A minibinder against a Vibrionaceae carrier domain

The starting design is a 93-residue minibinder that lays its third and fourth helices against a carrier domain-containing protein from Vibrionaceae.

Target: MFSVIVEIISKIKNDPSLIKIATPESHLIEDLNLDSLDIIDFLLELEVAFDLKFDFDKIDFSMMESIHALQAFIEQEKERSATA

Starting design: SEVEEAIREFEEIYDAIKNGEVTDKESIKELVKQIKDVEVAEEMLEVIDKIFRQAKNLSEEEREYVLKMVLFMFETTIPFYLREERRRRRRRQ

Computed backbone of the complex, before any changes:
Amino acid sequence: MFSVIVEIISKIKNDPSLIKIATPESHLIEDLNLDSLDIIDFLLELEVAFDLKFDFDKIDFSMMESIHALQAFIEQEKERSATA
Amino acid sequence: SEVEEAIREFEEIYDAIKNGEVTDKESIKELVKQIKDVEVAEEMLEVIDKIFRQAKNLSEEEREYVLKMVLFMFETTIPFYLREERRRRRRRQ
Repeated sequence: MFSVIVEIISKIKNDPSLIKIATPESHLIEDLNLDSLDIIDFLLELEVAFDLKFDFDKIDFSMMESIHALQAFIEQEKERSATA
Repeated sequence: SEVEEAIREFEEIYDAIKNGEVTDKESIKELVKQIKDVEVAEEMLEVIDKIFRQAKNLSEEEREYVLKMVLFMFETTIPFYLREERRRRRRRQ
């Protein structure tokens, strides 16, 4: 999961160095420099990669604090989709 | 202050969409065009166009999906705007 997330970020930013720089603790905005447009593209790419349809009402800003937090959110969304 | 006023502008549009007062693409864009910070307004207009292009059909489900993304865009704009204003002030110092 971590490597897929970082590959998507690298693609969106057109910056392959992010693959080597990103860590589970990296803040998506402050460390990886995603702006507001990038975040929308990123979430749409995550939906494709993990076969999900996010409930944007329920996305918490805490998921942007680290890649680890984002992974936890994706796992939660997978469980929600499995029970629907 | 200018920051507080900008946040109020974002919150007013957010509330109008959330409450169902404004739900169509063109009406939302008209509200965004009134935002005083032209750079922010232009960026938001581009994102709104991209969001509405994600709708695969005109169903109620797809419309709710895109409106939720627009609301999410406003939720992320406030912290981004505060960060950019802090950065601008440092450069002027």

Every structure and outcome here is computed; none rests on a binding measurement.

From helix 3, the binder's Val47, Lys50 and Gln54 meet the target's Leu37, Asp41 and Leu44. On helix 4, Phe72 sits among the target's Ile39, Ile40, Leu43, Phe56 and Ile59, while Glu62 and Lys68 pair with the target's Lys53 and Asp55. Each mutant edits the best binder so far, the template, and is compared with it.

We begin with K50R and R83F. Lys50 packs and forms a salt bridge with the target's Asp41, and Arg83 grazes the target's Ile29. Computed binding is essentially unchanged, so the template stays. Arg50 keeps the bridge, as another positive side chain should, and Phe83 rests on Ile29, while the binder's Lys68 loses its bridge to the target's Asp55.

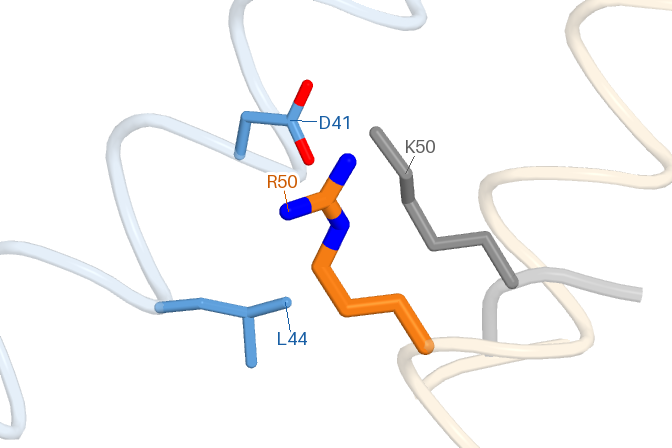
K50R beside the target's Asp41 and Leu44, with the old side chain gray, the new one orange and target residues blue. These views use one predicted model apiece and draw its polar contacts as dashes; some don't hold up in repeat predictions, and the text doesn't count them.

Next come V47F, where valine packs against the target's Leu37, and R83Y, at the glancing contact with Ile29. This mutant ranks lower and is dropped. It has no reliable pose to inspect, though a phenyl ring may be too bulky for the valine's space.

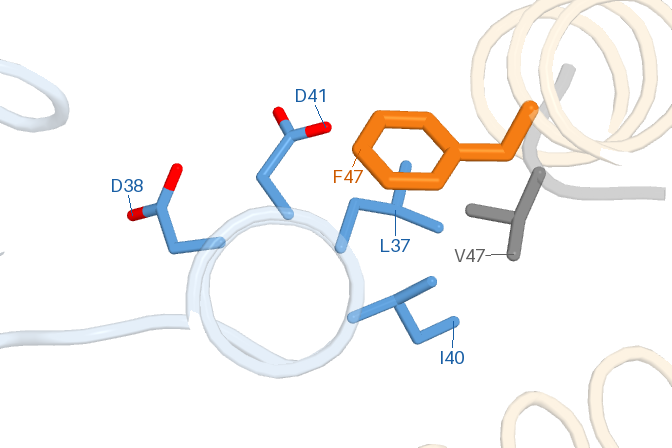
V47F with the target's Leu37, Asp38, Ile40 and Asp41.

R83Y appears again with Q54D, which replaces the glutamine lying on the target's Leu44. The rank holds about level, and neither edit is kept. Neither new side chain makes a lasting contact, and the bridges to the target's Lys53 and Asp55 lapse. Since Tyr83 is tolerated here, V47F looks the likelier cause of the previous drop.

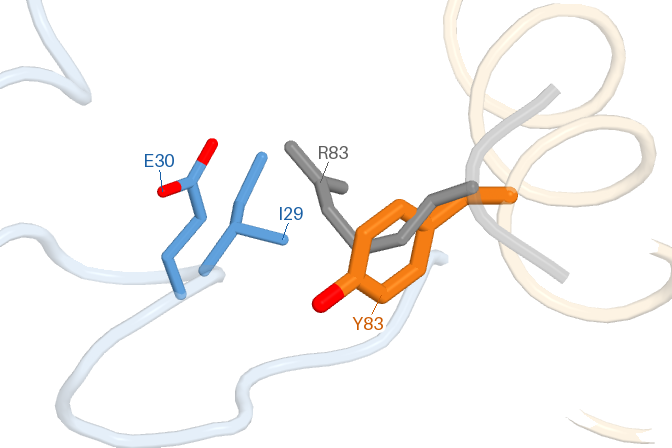
R83Y near the target's Ile29 and Glu30.

M69I and F72Y alter the middle of helix 4, where Met69 touches the target's Leu44 and Phe56, and Phe72 occupies the hydrophobic patch. The result is a much poorer predicted binder, with no trustworthy pose. Burying a tyrosine hydroxyl among nonpolar groups could be costly, as could a beta-branched isoleucine in the helix; the pair cannot separate these.

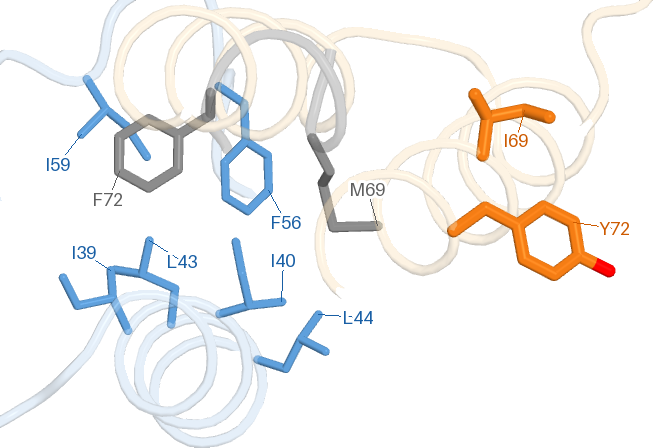
F72Y and M69I laid onto the earlier design's pose, with the target's Ile39, Ile40, Leu43, Leu44, Phe56 and Ile59.

With I51T and E75S, the edited residues only brush the target, Ile51 at Ile40 and Glu75 at Ile59 and Phe61. Computed binding goes down, and the pose becomes uncertain. Such faint contacts do not explain the loss, although both replacements are less favorable in a helix.

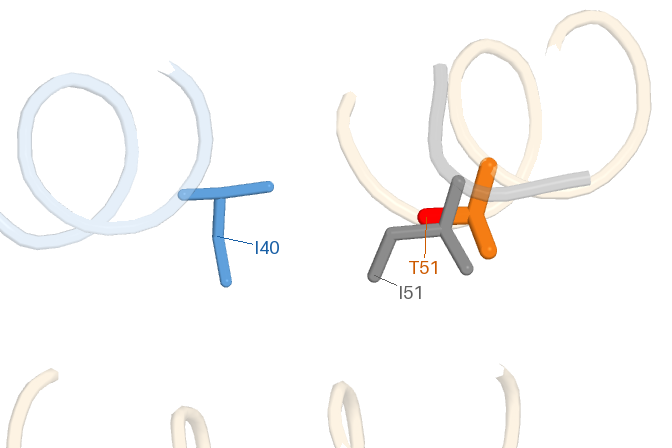
I51T laid onto the earlier design's pose, next to the target's Ile40.

E43R and Q54R both fall on helix 3, where Glu43 skims the target's Leu37 and Gln54 lies on its Leu44. The modelled interaction gets stronger, and this mutant becomes the template. Arg43 forms salt bridges with the target's Asp35 and Asp38 and packs on Leu37. Arg54 keeps the Leu44 contact, pairs with the target's Glu47 and hydrogen-bonds to the backbone of its Leu52. Long, positive side chains plausibly suit this acidic face, though the credit cannot be divided between them.

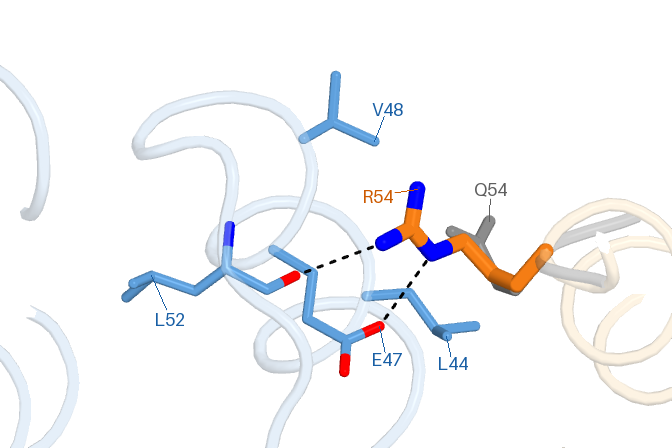
Q54R with the target's Leu44, Glu47, Val48 and Leu52, the old binder laid onto the new pose.

E62Q and R83K change charged residues: Glu62 pairs with the target's Lys53, and Arg83, in this template, with its Glu30. The mutant ranks lower and is set aside. Lys83 preserves its bridge, but neutral Gln62 hardly reaches Lys53, and the binder's Arg54 and Thr77 lose hydrogen bonds. The missing charge pair may contribute, though it lapsed earlier at no evident cost.

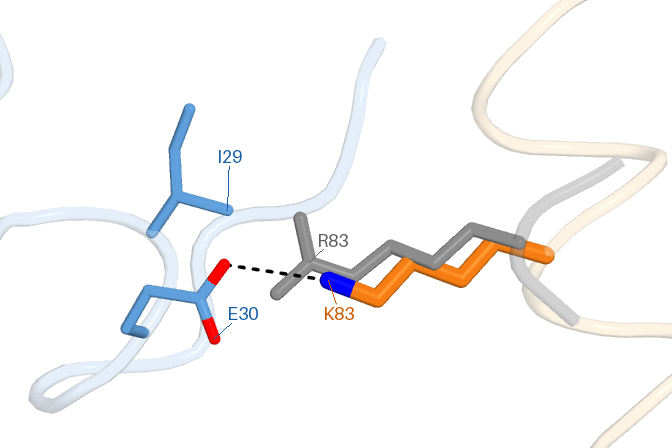
R83K with the target's Ile29 and Glu30.

Now take R43A and F80L. Arg43 bridges the target's Asp35 and Asp38, while Phe80 covers its Ile29, Asp35, Ser36 and Ile39. This is a poorer predicted binder than the template. Ala43 retains only the Leu37 contact, and Leu80 only Ile29 and Ser36. Lost charge pairing and reduced coverage could each be responsible.

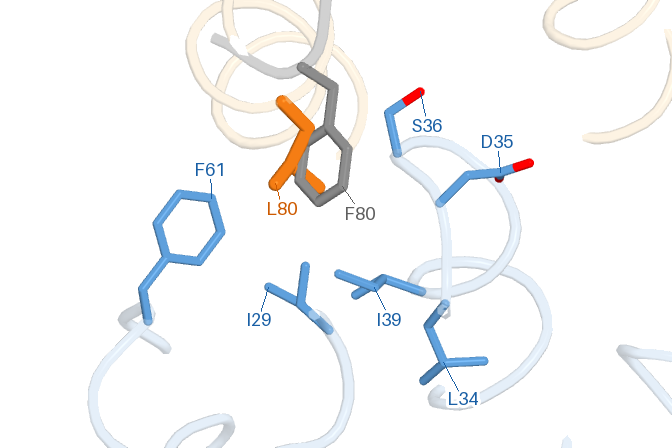
F80L with the target's Ile29, Leu34, Asp35, Ser36, Ile39 and Phe61.

R43W replaces the same bridging arginine, and F72I the ring now touching the target's Ile40, Leu43, Phe56, Ile59 and Phe61. Computed binding falls sharply, and no dependable pose emerges. Tryptophan cannot balance the aspartates' charge, and isoleucine probably underfills the space the ring occupied.

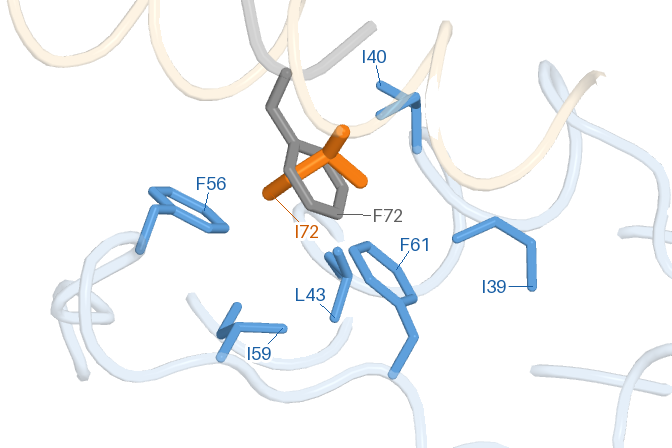
F72I among the target's Ile39, Ile40, Leu43, Phe56, Ile59 and Phe61.

In M69A with L71R, the methionine packs against the target's Leu44 and Phe56, and the leucine has no regular partner. The mutant ranks higher, and both edits carry forward. Ala69 still touches Phe56, and Arg71 forms a salt bridge with the target's Asp57, which the binder's Lys68 stops bridging. The binder's Tyr65 regains contact with Phe56, and Arg54 shifts from the target's Leu44 to Val48. Alanine may let these neighbors settle, or the new bridge may matter more.

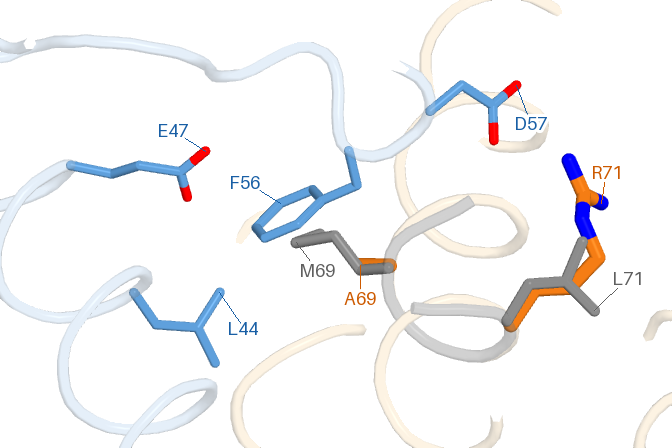
M69A and L71R with the target's Leu44, Glu47, Phe56 and Asp57.

Y65W and K68Q follow. Tyr65 hydrogen-bonds to the target's Glu47 and packs on it, Lys53 and Phe56; Lys68 bridges the target's Asp55 and leans on Asp57. The modelled interaction weakens, so the template stands. Trp65 packs on Leu44, Lys53 and Phe56 but lets go of Glu47. Gln68 hydrogen-bonds to both aspartates and the Phe56 backbone, yet these bonds apparently cannot make up for the lost hydroxyl and charge.

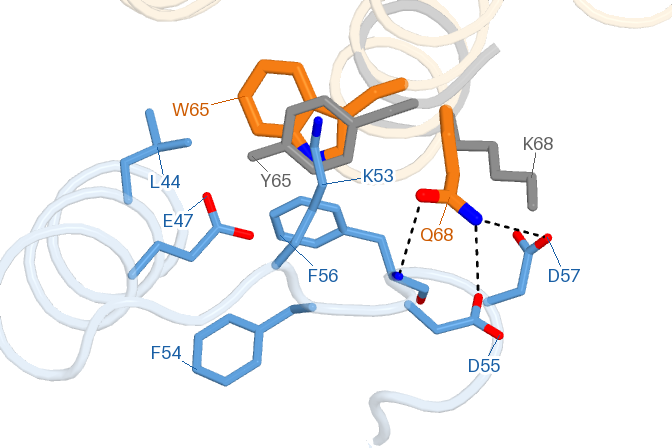
Y65W and K68Q with the target's Leu44, Glu47, Lys53, Phe54, Asp55, Phe56 and Asp57.

F74L and P79M change helix 4 residues that have no consistent contact with the target. This mutant is a far better predicted binder and takes over as template. Met79 packs on the target's Phe61, while Leu74 stays out of contact. That seems little for so large a gain. Removing proline, which lacks the backbone NH a helix needs, may also steady helix 4, and an internal effect of Leu74 cannot be excluded.

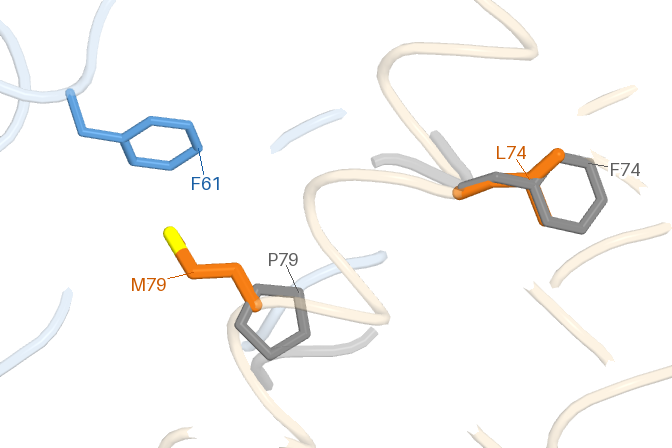
P79M and F74L with the target's Phe61.

Y65S and R71N act on the tyrosine spanning the target's Glu47, Lys53 and Phe56 and the arginine paired with its Asp57. Computed binding goes down, and neither is kept. Ser65 scarcely meets Lys53, Asn71 has no stable partner, and the binder's Arg54 moves close to the like-charged Lys53. Both replacements are probably too short to do the old jobs.

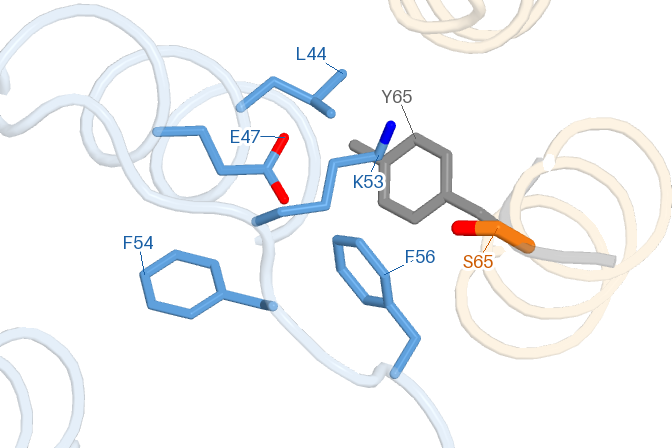
Y65S with the target's Leu44, Glu47, Lys53, Phe54 and Phe56.

R71K revisits the Asp57 bridge, together with T77H, where threonine hydrogen-bonds to the target's Ser36. The rank barely moves, leaving the template in place. His77 keeps the hydrogen bond, and Lys71 loses the bridge while the binder's Arg87 gains one with the target's Glu30. Either that compensates or the Asp57 bridge is dispensable.

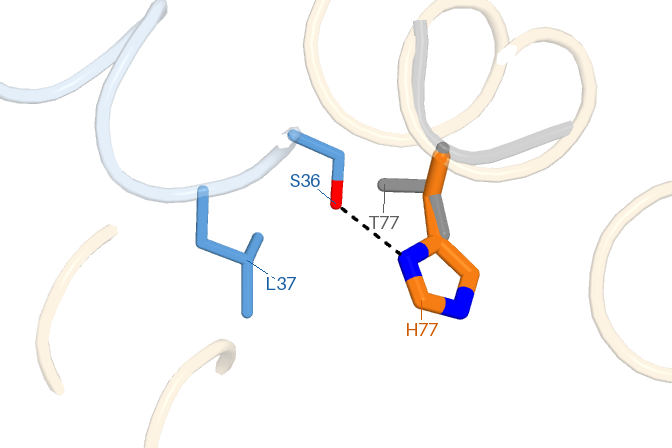
T77H with the target's Ser36 and Leu37.

Then come Y65Q, at the tyrosine bonded to the target's Glu47, and M79F, at the methionine on its Phe61. The modelled interaction gets much weaker. Phe79 still packs on Phe61, but Gln65 merely grazes the target's Phe54, and the binder's Arg54 loses hold of the target's Val48 and Leu52. Losing the tyrosine is the likelier cause, since every mutant lacking it has ranked lower, although always alongside another edit.

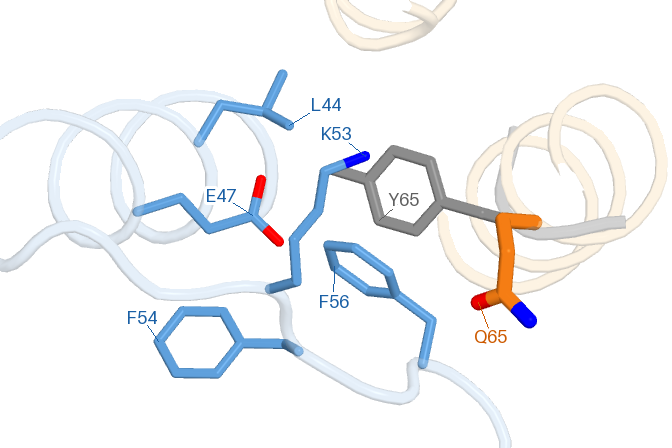
Y65Q with the target's Leu44, Glu47, Lys53, Phe54 and Phe56.

V40F and V47T sit on helix 3, with Val40 just reaching the target's Leu37 and Val47 packed on its Leu37 and Ile40. Predicted binding stays about the same, and the edits are not retained. Phe40 now packs on Leu37, and Thr47 keeps valine's contacts, presumably because it has nearly the same shape.

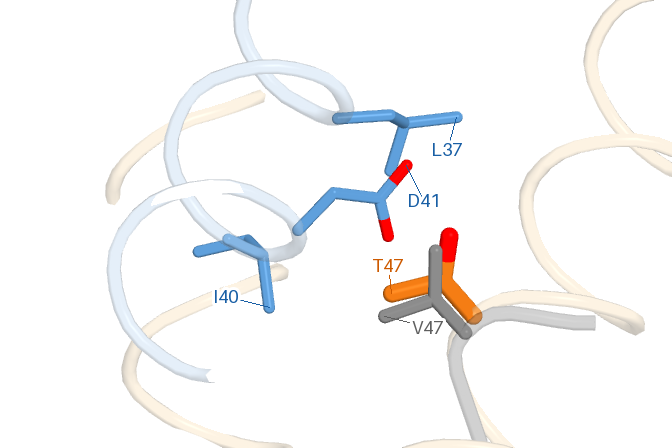
V47T with the target's Leu37, Ile40 and Asp41.

R54Y and M79L replace the arginine engaging the target's Glu47, Val48 and Leu52 backbone, and the methionine on its Phe61. The mutant ranks lower. Tyr54 keeps only Val48, and Leu79 hardly touches Phe61. The binder's Lys50 finds a bridge to the target's Glu45, but this seems insufficient to offset the lost polar bonds and shorter reach.

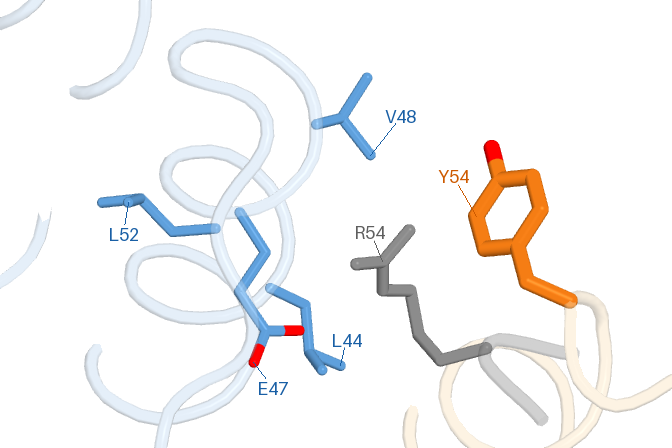
R54Y with the target's Leu44, Glu47, Val48 and Leu52.

The best design overall is therefore the template carrying E43R, Q54R, M69A, L71R, F74L and P79M. It is a far better predicted binder than the start, with a confidently modelled interface.

Final design: SEVEEAIREFEEIYDAIKNGEVTDKESIKELVKQIKDVEVAERMLEVIDKIFRRAKNLSEEEREYVLKAVRFMLETTIMFYLREERRRRRRRQ

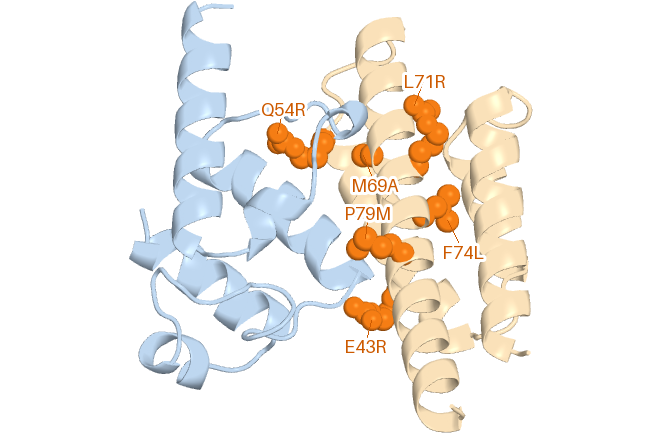
The whole final complex, target pale blue and binder pale orange, with side chains that differ from the start as orange spheres.

Allowing that the edits came in pairs, the predictions favor a hydrophobic center bordered by mostly positive side chains. At the center, they favor the binder's Phe72 against the target's Ile40, Leu43, Phe56, Ile59 and Phe61, with Met79 reaching Phe61 and Phe80 covering Ile29 and Ile39. Binder position 47 suits a valine-sized residue, 51 a nonpolar one, and 69 can be as small as alanine. Tyr65 supplies both a ring for packing and a hydroxyl for the target's Glu47.

Around the edge, they favor arginine at binder position 43 for the target's Asp35 and Asp38, and at 54 for its Glu47. The binder's Lys50, Lys68 and Glu62 complement the target's Asp41, Asp55 and Lys53, and its residue 77 offers a hydrogen bond to Ser36; positions 71 and 83 appear more forgiving. The predictions argue against replacing Tyr65 or Phe72, shrinking Phe80, crowding position 47, removing the positive charge at 43 or 54, and leaving a proline within helix 4.